Side-chain changes in a nanobody designed against HPr

The starting design was a 121-residue nanobody (VHH) modelled against a largely helical face of the phosphocarrier protein HPr. All structures and binding outcomes described here were computed, and none was measured in the laboratory.

Target sequence: MYSKEVIVRNKTGIHARPATMFVKMASSFTSDISIEKDGKQANCKSLINILSMGITKDCKIKISADGFDEEKAVSELVKMVEAKFGEA

Starting design: EVQLVESGGGVVQPGGSLRLSCAASGFTVGDYVLYWYRQAAGIERELIASILDDGIIDYVDSVKGRFTISRDNSENTMYLQMNSLRAEDTGLYYCAALDVDDPDRDDLTYWGQGTLVTVSS

Residues are numbered sequentially along each chain, not by an antibody scheme. Target residues are labelled HPr, and all others belong to the nanobody.

In CDR1, V33 rested on HPr T20 and Y35 on HPr L47, while the nanobody's own framework L47 met HPr I48. In CDR2, L52 lay across HPr T20 and K24, D53 formed a salt bridge with that lysine, D54 leaned on it, and I56 touched HPr S27. D58 hydrogen-bonded to HPr S46 and to the backbone of HPr L47 and I48. In CDR3, L98 covered HPr A16 and R17, V100 met HPr T20, and D106 sat near HPr E87. Each design was made from, and compared with, the best one so far, called the working design.

For S50M in CDR2, the predicted binding verdict was unfavorable. Serine had only grazed HPr L47, and with methionine the nanobody could not be placed reliably, which suggested little room for a longer side chain.

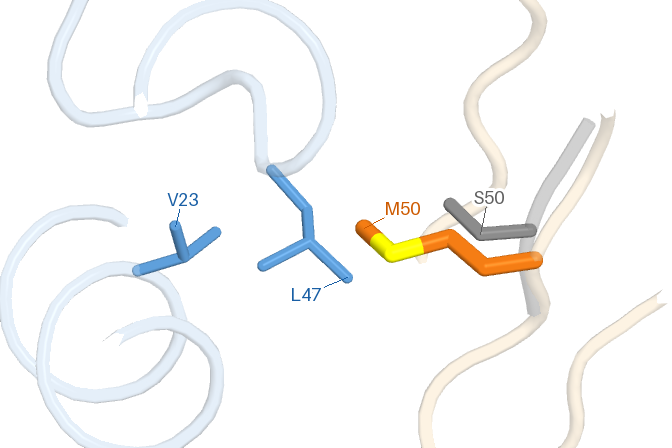
S50M is shown beside HPr V23 and L47, with the old side chain in gray, the new one in orange and target residues in blue. These views use one predicted model apiece and draw its polar contacts as dashes; the text follows the consensus of the predictions, so the two can differ.

Under V33F in CDR1, the modelled interface became weaker. Valine had fitted against HPr T20, whereas phenylalanine gave no dependable binding arrangement. The ring may have been too bulky to sit against the helix.

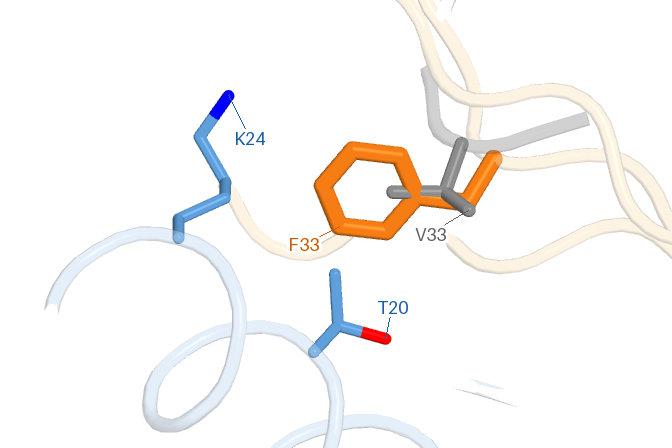
V33F is shown with HPr T20 and K24.

When L52F was introduced into CDR2, predicted binding held steady. The ring kept leucine's contacts with HPr T20 and K24 and also reached HPr V23 and L47. Other contacts shifted, with L98 moving from HPr A16 to HPr T20 and V100 leaving that threonine. Gains and losses may have cancelled, and leucine was retained.

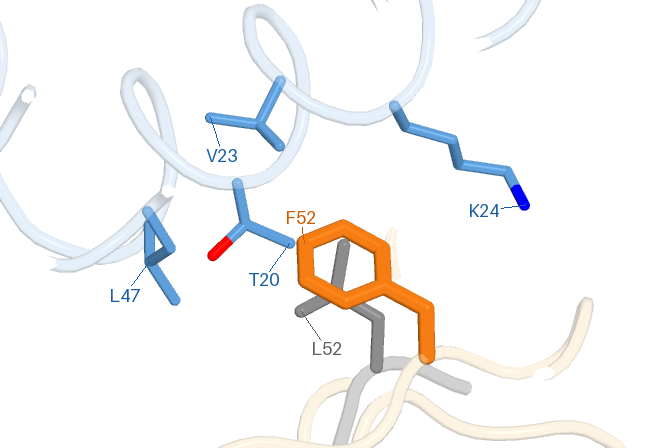
L52F is shown with HPr T20, V23, K24 and L47.

The model suggested that L52H in CDR2 together with D106W in CDR3 greatly hindered recognition. A more polar ring replaced the leucine on HPr T20 and K24, and a bulky indole replaced the acid near HPr E87. No reliable complex emerged, and the effects of the two changes could not be separated.

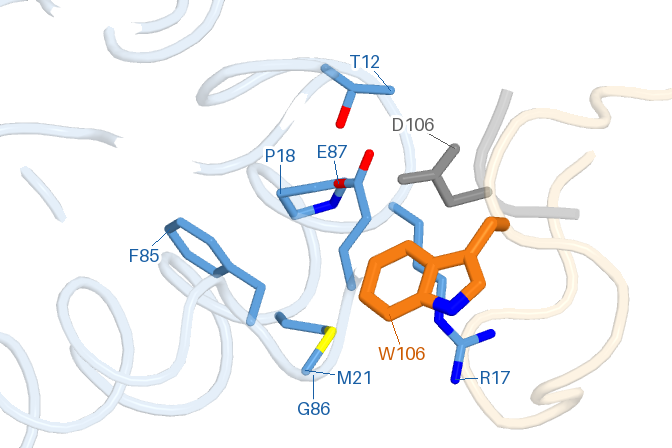
D106W is shown with nearby residues including HPr R17, P18 and E87.

For L52Y, the computed verdict was strongly unfavorable, and leucine's fit on HPr T20 and K24 gave way to an uncertain placement. Because phenylalanine had been tolerated, the likely difficulty was tyrosine's hydroxyl, which adds length and polarity near hydrophobic HPr V23 and L47.

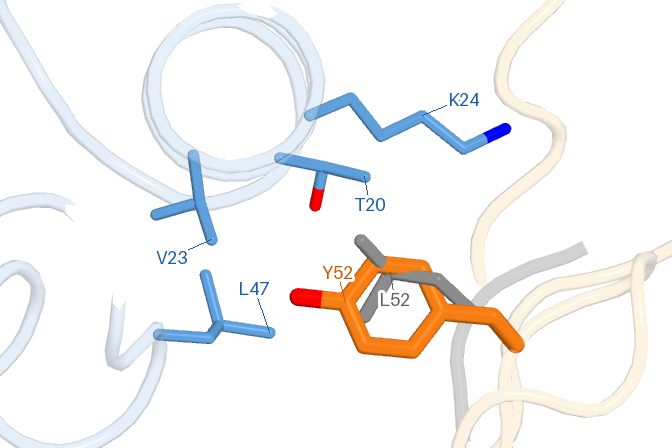
L52Y is shown with HPr T20, V23, K24 and L47.

Under D106P in CDR3, the predicted interface became much stronger. Aspartate had held a negative charge near the like charge of HPr E87. Proline lay against both HPr E87 and R17 and made a backbone-to-backbone hydrogen bond with the arginine, although Y35 lost touch with HPr L47. Relief of repulsion and a stiffer loop probably both contributed. This became the working design.

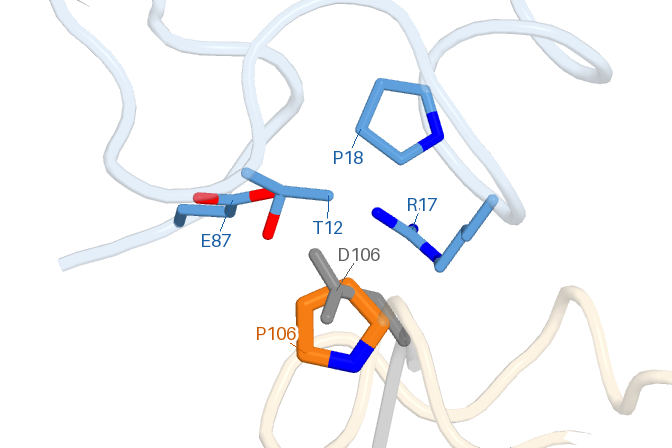
D106P is shown with HPr T12, R17, P18 and E87.

When L98F and D101T were introduced into CDR3, predicted binding declined sharply. Leucine had rested on HPr A16, and phenylalanine reached HPr R17 as well, while threonine lost aspartate's faint contact with that arginine. P106 shifted from HPr R17 to HPr T12. The ring may have displaced the loop, but neither change was tested alone.

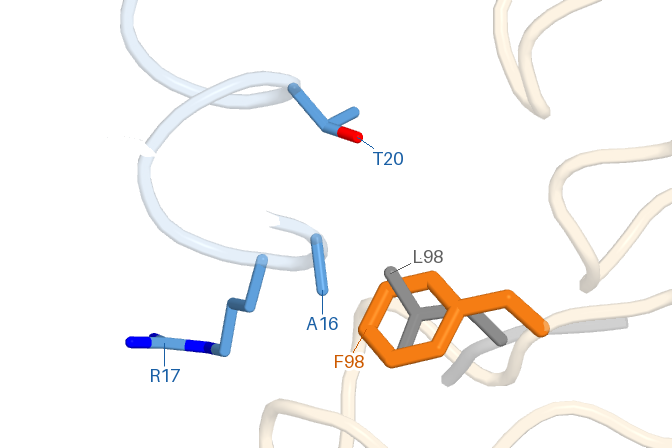
L98F is shown with HPr A16, R17 and T20.

Modelling indicated that D107V in CDR3 severely impaired recognition. Both side chains merely brushed HPr T12 and A16, so direct contacts did not explain the result. Elsewhere, Y35 gained a hydrogen bond to HPr T20, but L52 left that threonine, D54 left HPr K24, and P106 traded HPr R17 for HPr T12. The aspartate may have helped to shape the loop.

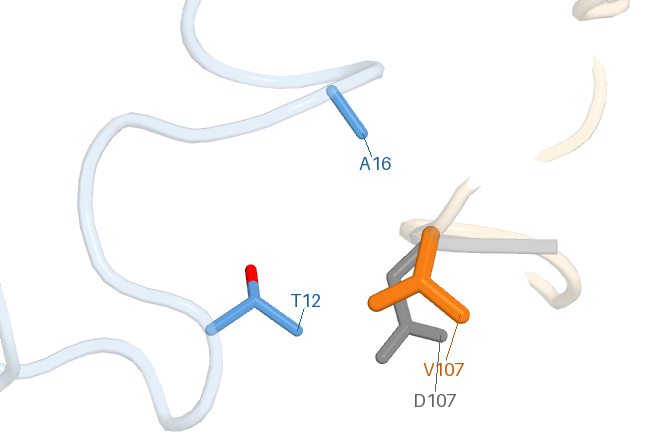
D107V is shown with HPr T12 and A16.

The predicted verdict on S50L was strongly unfavorable. Serine had lain just within reach of HPr L47 and I48, and leucine left the complex poorly defined. Those hydrophobic neighbors should suit leucine chemically, so size was the likelier obstacle, as with methionine.

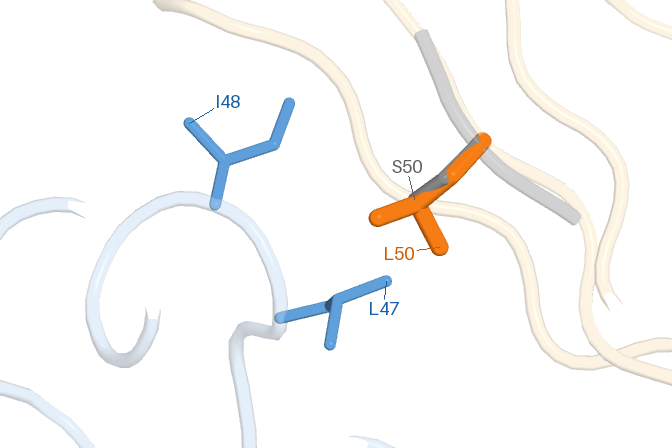
S50L is overlaid on the earlier design's pose, with HPr L47 and I48.

Under P103Q in CDR3, the computed interface became much weaker. Proline had rested against HPr R17, whereas glutamine found no lasting partner on the target. Exchanging the ring for a flexible, neutral side chain may have loosened the loop as well as removing the contact.

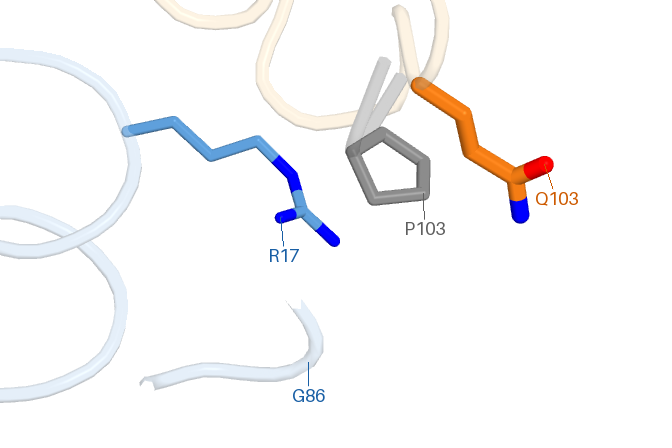
P103Q is shown with HPr R17 and G86.

With L98D in the working design, predicted binding fell steeply. Leucine's contact with HPr A16 dwindled to a graze, although Y35 regained HPr L47. A short carboxylate that is costly to remove from water was probably a poor partner for alanine's methyl group.

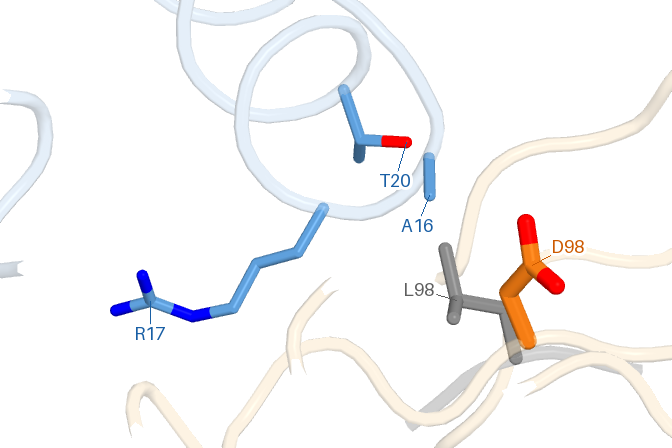
L98D is shown with HPr A16, R17 and T20.

The model suggested that V100P in CDR3 enhanced recognition. Proline kept the backbone hydrogen bond to HPr R17 that valine made in the working design, but gave up the contact with HPr T20. No new contact explained the gain, though proline may have held the backbone in a shape suited to that bond. The change was carried forward with D106P.

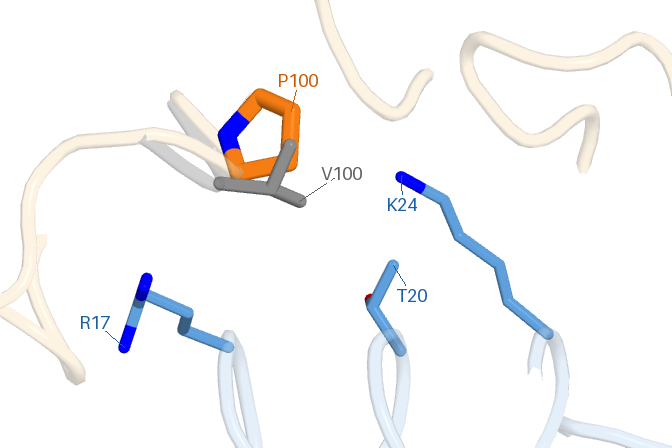
V100P is shown with HPr R17, T20 and K24.

For S50Q, the modelled verdict was strongly unfavorable. Serine's light touch on HPr L47 and I48 was replaced by a complex that could not be predicted with confidence. Polar and nonpolar replacements had now both fared poorly, again pointing to limited space.

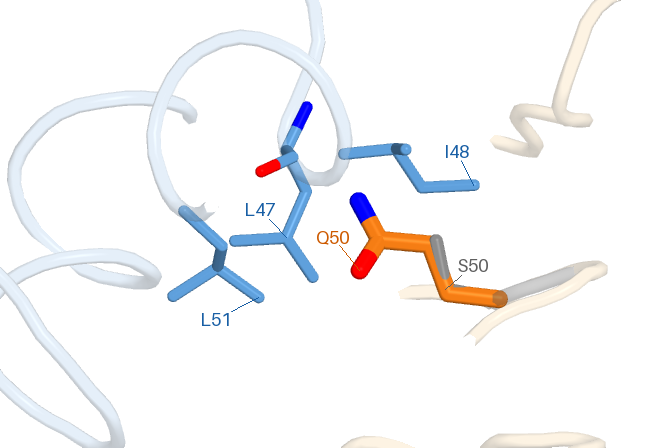
S50Q is overlaid on the earlier design's pose, with HPr L47, I48 and L51.

Under D53Y and D58F in CDR2, the predicted interface became far weaker, and the nanobody had no trustworthy placement. The aromatic side chains could reproduce neither the salt bridge from D53 to HPr K24 nor the hydrogen bonds from D58 to HPr S46 and the adjoining backbone. Aspartate is well suited to the exposed backbone amides at the start of a helix, but either change could have caused the loss.

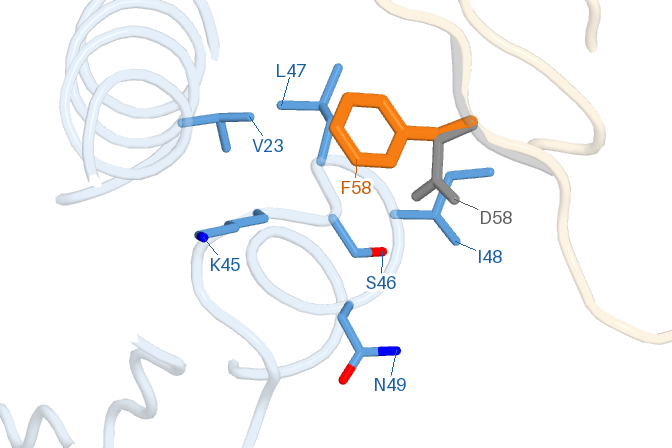
D58F is overlaid on the earlier design's pose, with nearby residues including HPr S46, L47 and I48.

When D54N in CDR2 and P103E in CDR3 were introduced, predicted binding improved. Asparagine leaned on HPr K24 as aspartate had. Glutamate kept proline's contact with HPr R17 and added a salt bridge to it. The contrast with the similarly sized but neutral glutamine suggested that charge mattered, although the gain could not be assigned to either change alone. Both entered the working design.

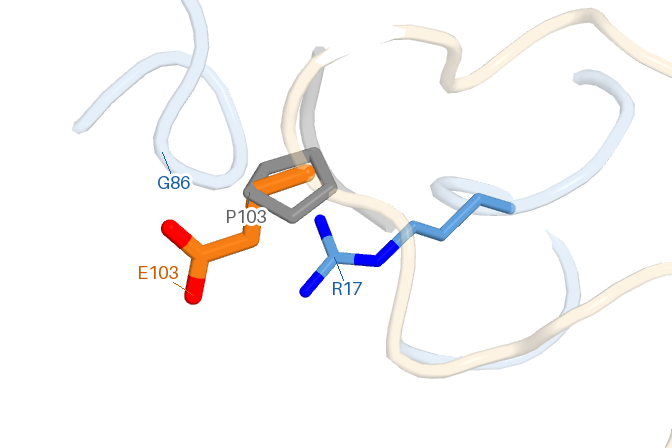
P103E is shown with HPr R17 and G86.

Modelling indicated that L52D greatly hindered recognition. Leucine had by now settled on HPr T20 and V23, whereas aspartate only skimmed HPr K24. N54 also lost that lysine, and P106 no longer lay against HPr R17. Even with a positive charge nearby, this position appeared to need a nonpolar side chain.

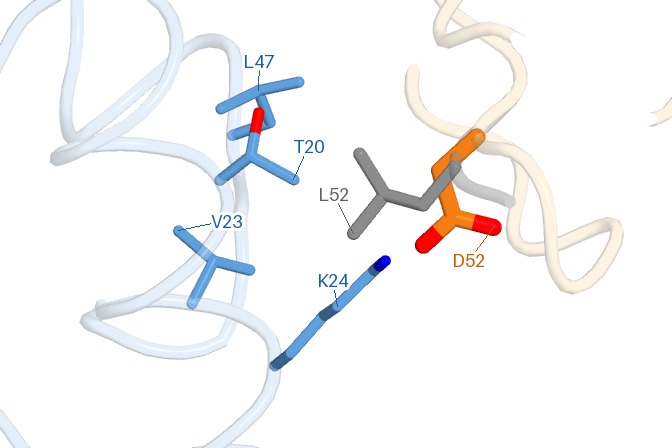
L52D is shown with HPr T20, V23, K24 and L47.

The computed verdict on P106G was strongly unfavorable. Glycine preserved the backbone hydrogen bond with HPr R17 but lost the ring's contacts with HPr R17 and E87, and L52 shifted from HPr T20 to HPr K24. The absence of a negative charge thus seemed insufficient without proline's surface or rigidity.

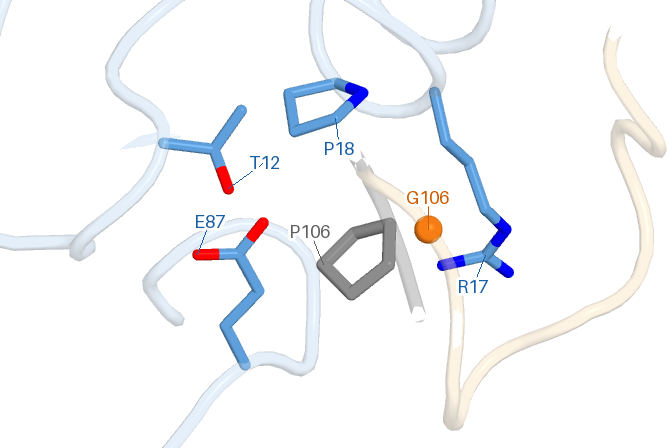
P106G is shown with HPr T12, R17, P18 and E87.

Under D101R in CDR3, the predicted interface became neither stronger nor weaker. Both residues made only glancing contact with HPr R17, and tolerance of a reversed charge suggested a position largely exposed to solvent. The working design kept aspartate.

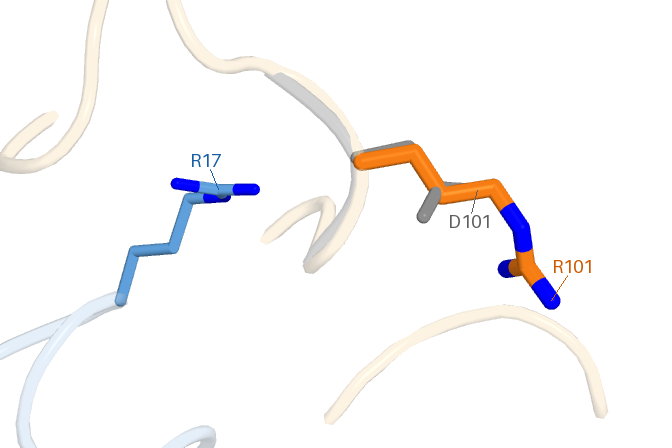
D101R is shown with HPr R17.

When P106D restored the starting residue, predicted binding declined sharply. Aspartate kept proline's backbone hydrogen bond and contacts and formed a salt bridge with HPr R17, but it again placed a negative charge beside HPr E87. E103 lost its own salt bridge, and L52 left HPr T20 and V23. Repulsion and competition for the arginine plausibly outweighed the new pairing.

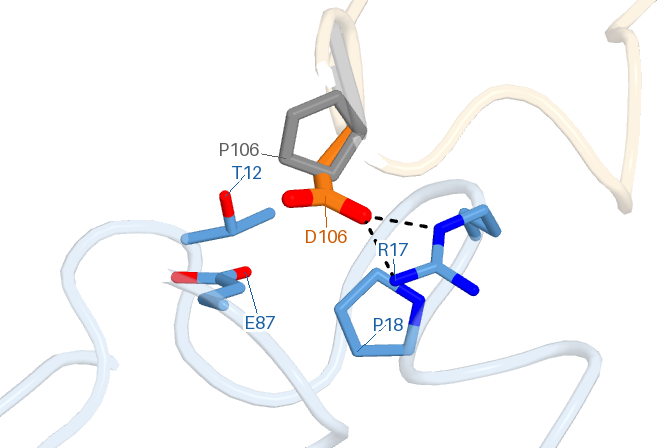
P106D is shown with HPr T12, R17, P18 and E87.

The best design overall carried D54N, V100P, P103E and D106P. It had a confidently modelled interface and ranked far above the starting design in predicted binding.

Final design: EVQLVESGGGVVQPGGSLRLSCAASGFTVGDYVLYWYRQAAGIERELIASILDNGIIDYVDSVKGRFTISRDNSENTMYLQMNSLRAEDTGLYYCAALDPDDEDRPDLTYWGQGTLVTVSS

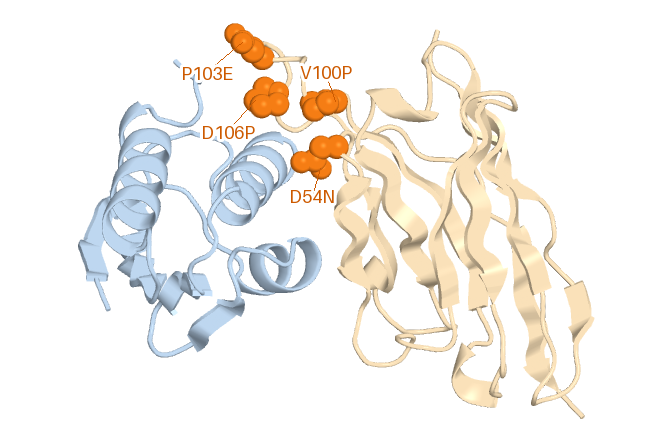
The whole final complex is shown with HPr in pale blue, the nanobody in pale orange and the side chains that differ from the start as orange spheres.

The predictions favored a binder whose CDR3 gathered around HPr R17, with prolines at 100 and 106 making backbone hydrogen bonds, glutamate at 103 supplying a salt bridge, and leucine at 98 also covering HPr A16. In CDR2 they favored a small residue at 50 and a nonpolar one, leucine or phenylalanine, at 52 against HPr T20 and V23. The best design also kept compact V33 on HPr T20, Y35 on HPr L47, framework L47 on HPr I48, D53 and N54 at HPr K24, and D58 at HPr S46, although of these only V33 was changed on its own.

The predictions argued against added bulk at 33 or 50, polar groups at 52, an acid at 98, glutamine at 103, aspartate or glycine at 106, valine at 107, and replacing the acids at 53 and 58 together with aromatic rings. Overall, they favored a restrained CDR3 and well-placed charges over larger side chains.